Side-chain swaps in a nanobody against nucleoid-associated protein Tph_c29000

The starting design is a 123-residue nanobody modelled against the nucleoid-associated protein Tph_c29000, from the Terrabacteria group. Every structure and every change in binding described here is a computed prediction, and none has been checked by measurement.

The target sequence, which may be one domain of the protein: MGFGNMQKMMKQVQKMQAEMARVQQELGDIHVEGSAGGGAVRVVSNCHQEIQEVKIDPAAIDPDDPSLLEDLVLTAVNEALKNARARASEELEKVTGGIKIPGLF

The starting nanobody: EVQLVESGGGLVQPGGSLRLSCAASGFTLRNVLGIGWVRRAPGKGEELVARIALMLGDTYYADSVKGRFTISADISKNTAYLQMNSLRVEDTAVYYCARIKHFRKGDPVFDIWGQGTLVTVSS

Folding the sequences together gives this model.
């Protein structure tokens, strides 16, 4: 009885790990957005935290004060990456039912 | 088995209309970056006809089709469309839909292509 229950539990963990690996791979095709300046800079990341698209409103470009654009880009990129991490966690939680697995937080 | 399947091509007279469909399977259009339509006429290179950026919501049309073609997507049907109105003989081509992987300097880079559907415009 005890060994049979342990083997069943280990199979379920292995199945969950395989499914999480599959979902982790697929996260590269899921996209999220970050923005700054009311949309003056908009950034799209995939859920592997790879930046895929950047759009800058030309009105946000001041050649005499590049630090404004730099701040907007920094803010928008960090928001996109934060949203990518949150979305990745959400997708992985669908597989685990909310159980946290070490190394995946 | 991620794929795109085009349909709706055929023979049509000048001035007519066709609607091309691009059905996605193995992934959902809900959060993909976008879809594009590319055509290739005999003896000519590829031309980006239209694309829709599904995340940011903008569209692009080649000057040759602007005002006549409309790109759209129905997320619930997991399908993108190209509505082609006022067709001309020079619109004759194989039309491919493709999934946008990323943009480079505003131009889409595609990773998944359909097999193509032939559109022939002739009297």
């Amino acid at each position: 009885m005890g060994f049979g229950n342990m083997q069943k539990m280990m199979k379920q963990v292995q199945k969950m790990q395989a499914e999480m690996a599959r979902v982790q791979q697929e996260l590269g095709d899921i996209h999220v957005e970050g923005s700054a300046g009311g949309g003056a800079v908009r950034v799209v990341s995939n859920c592997h935290q790879e930046i895929q698209e950047v759009k800058i409103d030309p009105a946000a470009i001041d050649p005499d004060d590049p630090s404004l654009l730099e701040d907007l880009v920094l803010t928008a990129v960090n928001e996109a990456l934060k949203n990518a991490r949150a979305r990745a966690s959400e997708e992985l939680e669908k597989v685990t039912g909310g159980i946290k697995i070490p190394g995946l937080f | 088995e991620v794929q795109l399947v085009e349909s709706g091509g055929g023979l049509v007279q000048p001035g007519g209309s066709l609607r091309l469909s691009c059905a996605a399977s193995g992934f959902t259009l809900r959060n993909v970056l976008g879809i594009g339509w590319v055509r290739r006429a005999p003896g000519k290179g590829e031309e980006l006809v239209a694309r829709i950026a599904l995340m940011l919501g903008d569209t692009y049309y080649a000057d040759s089709v602007k005002g006549r073609f409309t790109i759209s997507a129905d997320i619930s049907k997991n399908t993108a469309y190209l509505q082609m109105n006022s067709l001309r003989v020079e619109d004759t081509a194989v039309y491919y839909c493709a999934r946008i992987k990323h943009f480079r300097k505003g131009d889409p880079v595609f990773d998944i292509w359909g097999q193509g559907t032939l559109v022939t415009v002739s009297s």

Residues are numbered sequentially along each chain, without an antibody numbering scheme. The nanobody sits across the target's strands and uses all three of its binding loops. In CDR1, Asn31 hydrogen-bonds backbone to backbone with target His31 and also bonds to target Arg87. The binder's Leu33, with Met55 and Leu56 from CDR2, gathers around target Val44 and its mostly polar neighbours, while Phe103 in CDR3 rests on target Glu53.

Salt bridges join binder Asp58 to target Lys55 and binder Arg99 to target Asp29. Like charges meet too, with binder Asp58 near target Glu53 and binder Asp111 near target Asp29. Each round makes a swap in the working design, meaning the best one so far, and is judged against it.

Round 1. A53D puts an acid in CDR2, where the binder's Ala53 has no steady contact with the target. With this swap, the predicted interaction is essentially undisturbed. The new Asp53 lies near the equally negative target Glu53, while binder Asp58 gains a salt bridge to target Arg42. The repulsion and the attraction may roughly cancel. The working design keeps its alanine.

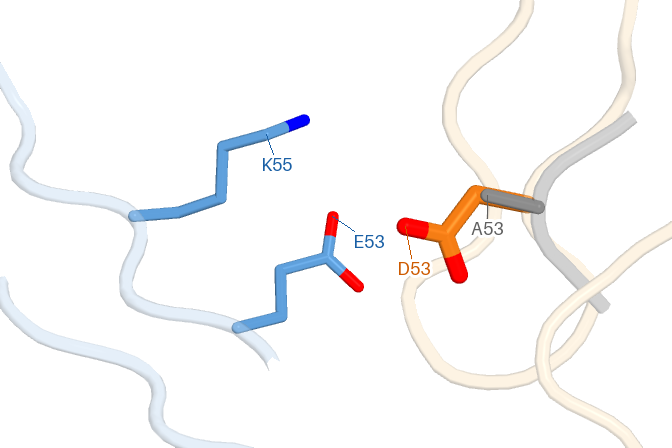
The A53D swap near target Glu53 and Lys55, with the old side chain in gray, the new one in orange and the target's residues in blue. Only one of the repeated predictions is pictured each time, with dashes for its possible hydrogen bonds; the discussion ignores those that don't recur across predictions.

Round 2. L56T shortens the CDR2 leucine that lies against target Glu33, Arg42, Val44, Glu53 and Lys55. The L56T variant is predicted to bind the target worse, so leucine stays. The variant cannot be placed reliably enough to read its contacts. Long charged side chains do have greasy carbon stems, however, and the smaller, more polar threonine probably covers those stems and the valine less well.

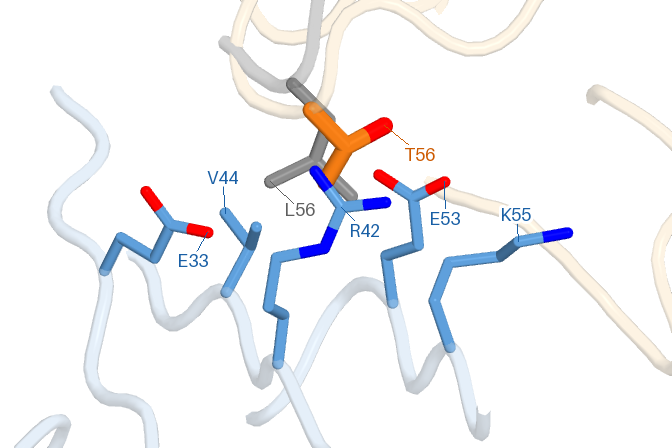
The L56T swap among target Glu33, Arg42, Val44, Glu53 and Lys55.

Round 3. L33F brings an aromatic ring into CDR1, where the binder's Leu33 touches target His31, Val44 and Gln52. In terms of predicted binding, the L33F variant is severely impaired, and it is dropped. No trustworthy arrangement of the complex emerges, so the cause is uncertain. One plausible reading is that the space has too little room for a broad, rigid ring.

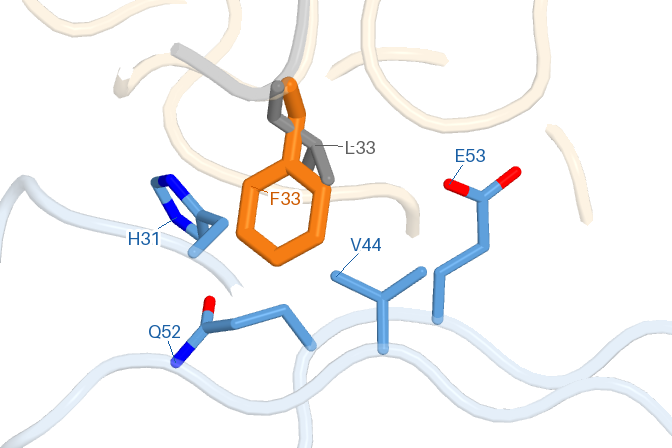
The L33F variant laid onto the earlier design's pose, with target His31, Val44, Gln52 and Glu53.

Round 4. H102S replaces a CDR3 histidine that only grazes target Gln52. Due to H102S, the modelled interaction is reinforced. Although it is smaller, Ser102 settles against that glutamine more fully than the histidine does. Removing the ring may let this stretch of the loop come closer to the target's strand. The swap joins the working design.

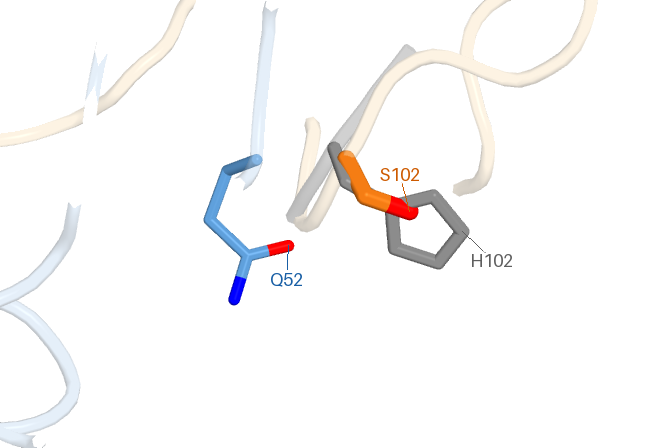
The H102S swap beside target Gln52.

Round 5. M55L exchanges one hydrophobic residue for another in CDR2, where the binder's Met55 lies over target His31, Val32 and Val44. The M55L variant is predicted to bind the target far worse, and methionine is retained. The modelled placement is too uncertain to show what leucine touches. Since the two residues are close in size, shape is the likelier problem: leucine's forked end may fit poorly where a flexible, unbranched chain can adapt.

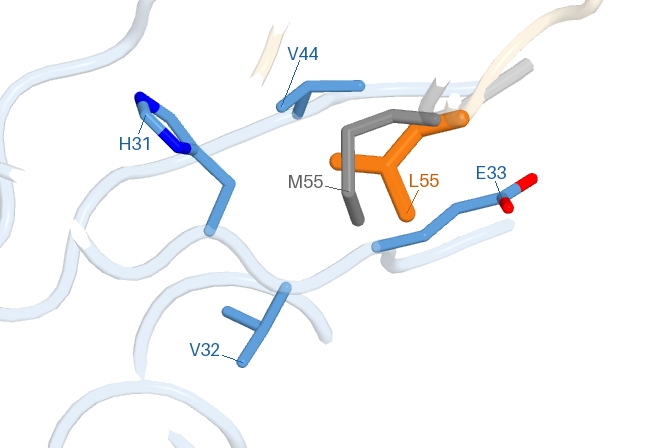
The M55L swap with target His31, Val32, Glu33 and Val44.

Round 6. K105G removes the side chain of a CDR3 lysine that makes no lasting contact with the target. Binding-wise, the K105G variant is predicted to be improved. Gly105 makes no lasting contact either, so the contacts do not explain the gain. Glycine allows backbone angles that other residues resist, which might help the loop take its bound shape. The working design now carries H102S/K105G.

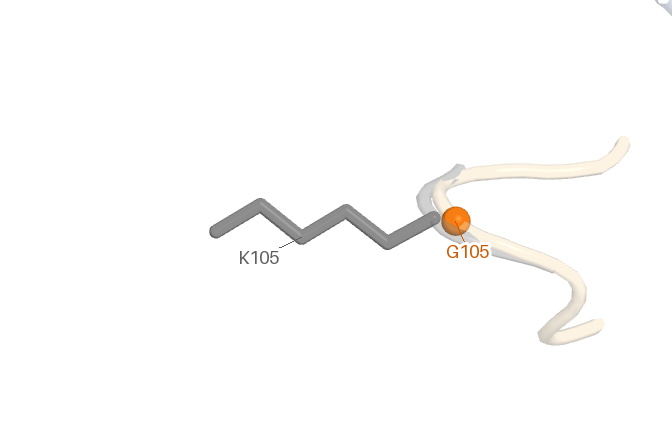
The K105G swap, with no target residue close enough to be drawn.

Round 7. F103Y adds a hydroxyl to the binder's Phe103, which in the working design leans on target Glu53 and shares a backbone-to-backbone hydrogen bond with target Gln52. Due to F103Y, the predicted interaction is badly undermined. Tyrosine still meets Glu53, but the backbone bond disappears, as does binder Ser102's contact with Gln52. A new salt bridge from binder Lys101 to target Asp29, and the parting of binder Asp58 from target Glu53, do not make up for it. Accommodating the hydroxyl may pull CDR3 out of line with the strand. Phenylalanine stays.

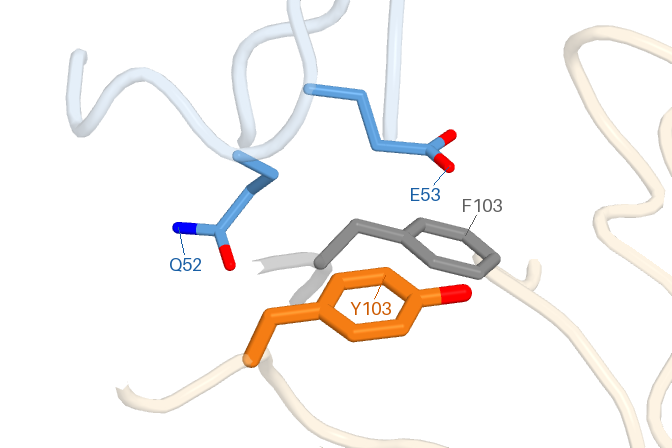
The F103Y swap next to target Gln52 and Glu53.

Round 8. F103K puts a positive charge in place of the same phenylalanine, with its ring on target Glu53 and its backbone bonded to target Gln52. The F103K variant is expected to bind the target worse and is set aside. Lys103 lies along Glu53 and forms a salt bridge with it, and binder Lys101 pairs with target Asp29. Yet the backbone bond is again missing, binder Leu33 leaves target Val44, and binder Leu56 leaves target Glu33. The added charge pairs seem to be worth less than the close fit they displace.

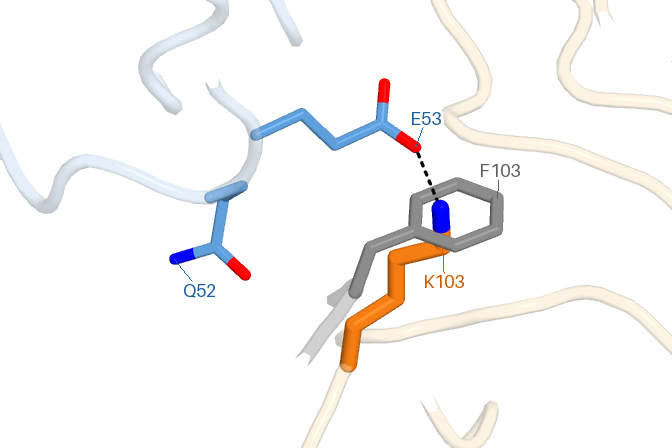
The F103K swap next to target Gln52 and Glu53.

Round 9. L56F enlarges the binder's Leu56, which covers target Val44 and the charged residues around it and at this stage also makes a backbone hydrogen bond to target Arg42. The computed binding of the L56F variant is impaired, so the swap is not kept. The ring reaches the same target residues, but the hydrogen bond goes and binder Leu33 loses touch with target Gln52. The extra bulk probably nudges the neighbouring parts of the nanobody out of position.

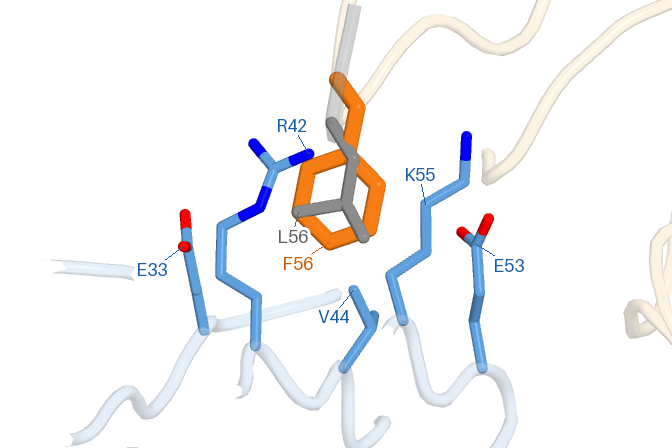
The L56F swap among target Glu33, Arg42, Val44, Glu53 and Lys55.

Round 10. S102E places a longer, acidic side chain where the binder's Ser102 rests against target Gln52. Due to S102E, the modelled interaction is undermined. Glu102 still touches the glutamine, and binder Lys101 even gains a backbone hydrogen bond to it, so the contacts offer no clear cause. Serine outranks both histidine and glutamate here, which suggests that a small residue suits the position. It remains in the working design.

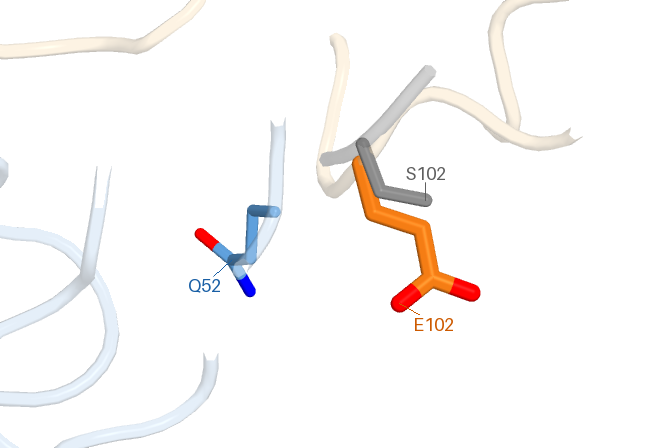
The S102E swap beside target Gln52.

Round 11. L56Y puts a hydroxyl-tipped ring in place of the CDR2 leucine nestled among target Glu33, Arg42, Val44, Glu53 and Lys55. The L56Y variant is predicted to bind the target much worse and is discarded. Tyrosine keeps Arg42, Val44 and Lys55 as neighbours but gives up the glutamates and the backbone bond to Arg42. Binder Leu33 also comes away from target Val44 and Gln52. This looks like a stronger form of the crowding inferred for phenylalanine, again spreading to CDR1.

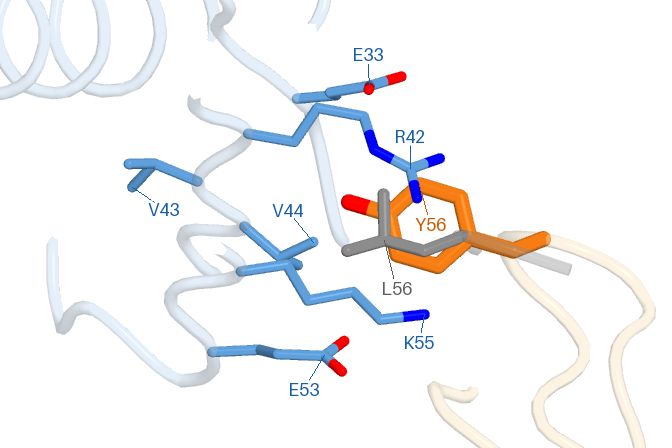
The L56Y swap with target Glu33, Arg42, Val43, Val44, Glu53 and Lys55.

Round 12. L33V trims the binder's Leu33, which currently touches target His31, Val44, Gln52 and Glu53. Binding-wise, the L33V variant is about unchanged in the prediction, and the working design keeps leucine. Valine reaches only His31, so the leucine's other contacts may contribute little. Taken with round 3, this suggests that the position accepts a smaller aliphatic residue much more readily than a larger aromatic one.

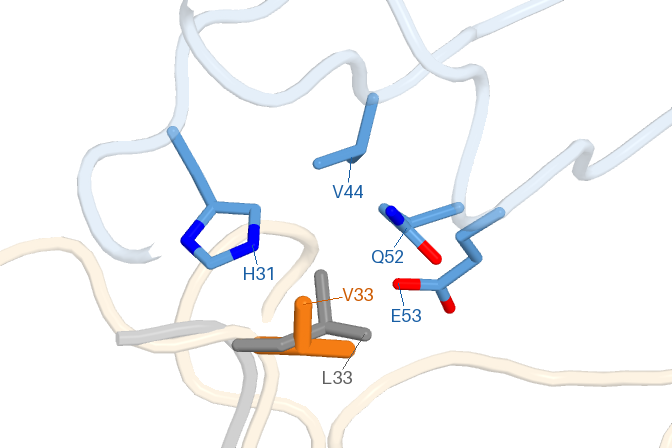
The L33V swap with target His31, Val44, Gln52 and Glu53.

Round 13. L56G strips away the binder side chain that spans target Val44 and the surrounding Glu33, Arg42, Glu53 and Lys55. With L56G, the predicted interaction is severely undermined, and leucine stays. The variant has no dependable placement from which to read contacts. Glycine presumably leaves the patch uncovered and may loosen CDR2 as well, which would fit the milder loss with threonine, where some side chain remains.

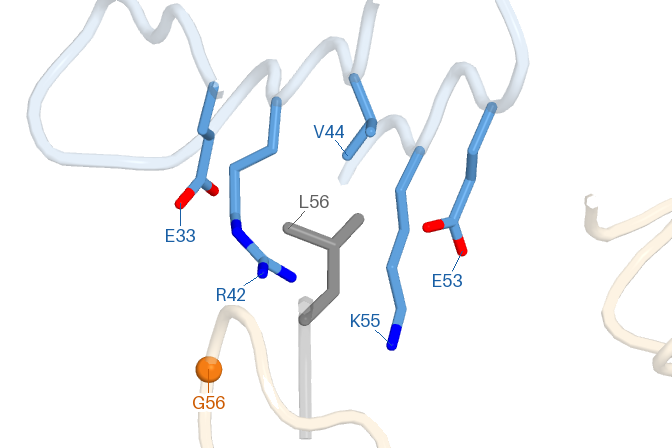
The L56G swap among target Glu33, Arg42, Val44, Glu53 and Lys55.

Round 14. V32A shrinks the binder's Val32, a CDR1 residue in glancing contact with target Asp29 and His31. The V32A variant is predicted to bind the target better. Alanine brushes the same residues just as lightly, but binder Asp111 no longer sits close to target Asp29. The smaller side chain may let the loops settle in a way that eases this repulsion, though the link is indirect. The working design becomes V32A/H102S/K105G.

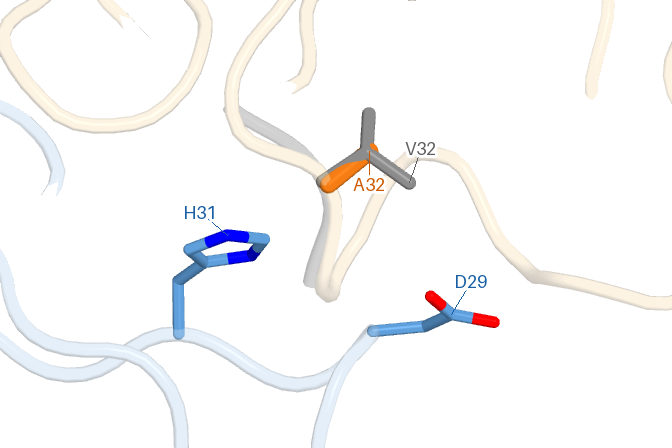
The V32A swap near target Asp29 and His31.

Round 15. F103L substitutes an aliphatic side chain for the CDR3 phenylalanine that rests on target Glu53 and pairs its backbone with that of target Gln52. The modelled binding of the F103L variant is essentially unchanged. Leucine preserves both the packing and the backbone hydrogen bond. Because tyrosine and lysine each lose that bond and fare worse, the position appears to need a nonpolar residue that keeps the backbone aligned, with or without a ring. The working design holds on to Phe103.

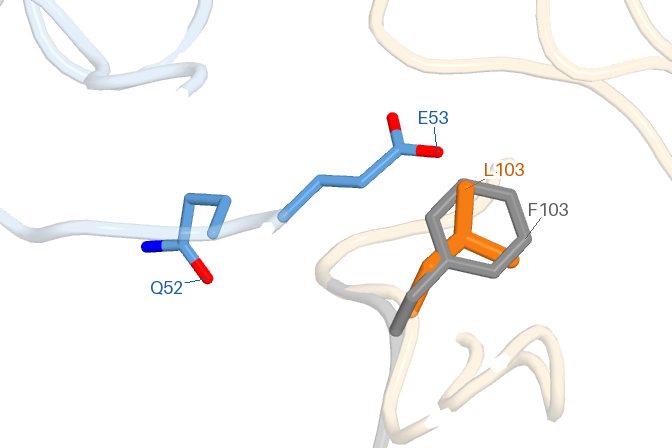
The F103L swap next to target Gln52 and Glu53.

Round 16. R99Y replaces the CDR3 arginine that forms a salt bridge with target Asp29. Due to R99Y, the computed interaction is undermined, so arginine is kept. Tyr99 lies against the aspartate and hydrogen-bonds to it, but it brings no opposite charge. A neutral hydrogen bond is probably an incomplete substitute for the salt bridge at this acidic spot.

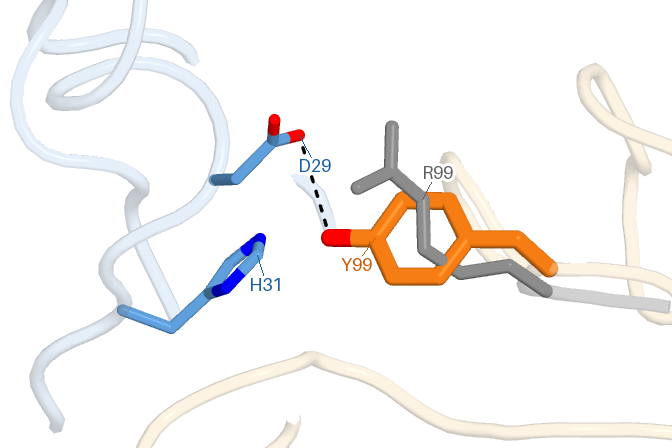
The R99Y swap near target Asp29 and His31.

Round 17. L56E introduces an acid where the binder's Leu56 touches target Val44, the basic Arg42 and Lys55, and the acidic Glu33 and Glu53. The L56E variant is expected to bind the target far worse and is not carried forward. Glu56 forms a salt bridge with Arg42, but it also lands near the negative Glu53, and the leucine's packing is gone. On a patch of mixed charge, attracting one neighbour can mean repelling another, and nonpolar cover seems to serve better.

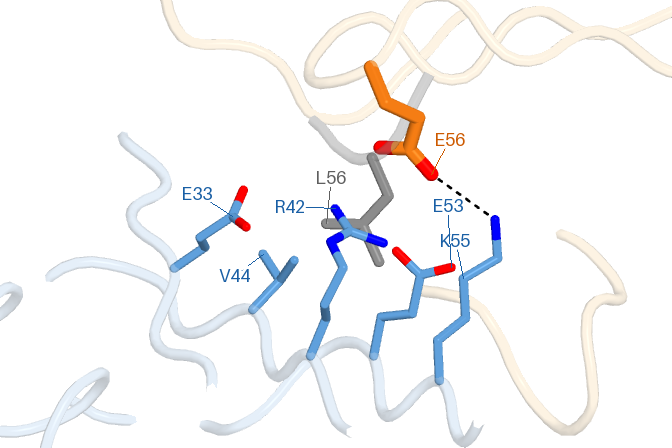
The L56E swap among target Glu33, Arg42, Val44, Glu53 and Lys55.

Round 18. M55I sets a branched side chain where the binder's Met55 meets target His31, Val32 and Val44. Binding-wise, the M55I variant is predicted to be about unchanged, and methionine stays. Isoleucine keeps contact with His31 and Val44 and loses Val32 at no evident cost. Its isomer leucine does far worse in round 5, so the location of the branch likely matters more than size or branching as such.

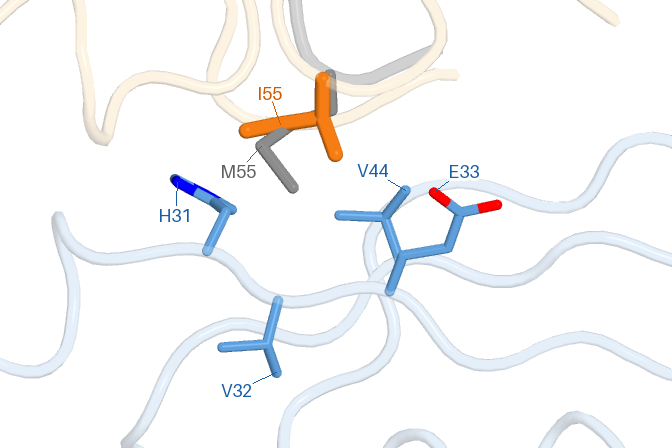
The M55I swap with target His31, Val32, Glu33 and Val44.

The best design overall is V32A/H102S/K105G. It is predicted to bind far better than the starting nanobody, and its interface is modelled with moderate confidence.

Its sequence: EVQLVESGGGLVQPGGSLRLSCAASGFTLRNALGIGWVRRAPGKGEELVARIALMLGDTYYADSVKGRFTISADISKNTAYLQMNSLRVEDTAVYYCARIKSFRGGDPVFDIWGQGTLVTVSS

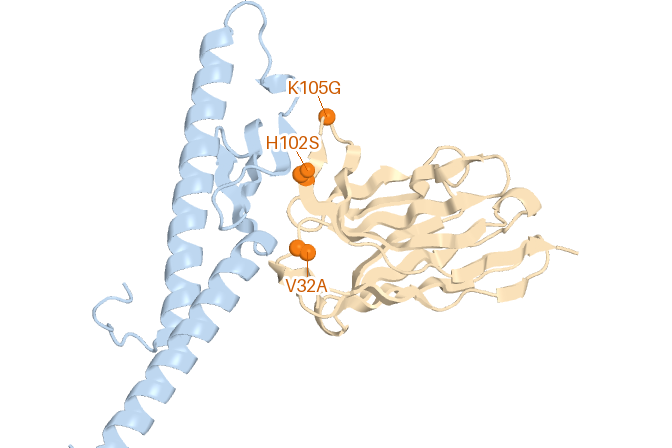
The whole final complex, with the target in pale blue, the binder in pale orange and the side chains that differ from the start as orange spheres.

Against this target, the predictions favor a well-fitted hydrophobic cluster over target Val44, built from binder positions 33, 55 and 56. Leucine at 56 beats every replacement tried, whether smaller, aromatic or acidic. Position 55 does well with methionine or isoleucine, and position 33 with leucine or valine.

Around that cluster, the favored design keeps backbone hydrogen bonds from binder Asn31 to target His31 and from binder position 103 to target Gln52, with either phenylalanine or leucine serving at 103. It also keeps the salt bridges from binder Arg99 to target Asp29 and from binder Asp58 to target Lys55, although no swap tests Asn31 or Asp58 directly. The predicted gains come from smaller residues at binder positions that begin with little or no target contact: alanine at 32, serine at 102 and glycine at 105.

On the binder, the predictions argue against aromatic bulk at 33 or 56, leucine at 55, tyrosine at 99 or 103, and glutamate at 102. They also discourage trading a snug nonpolar residue at 56 or 103 for a salt bridge, however charged the target's surface looks.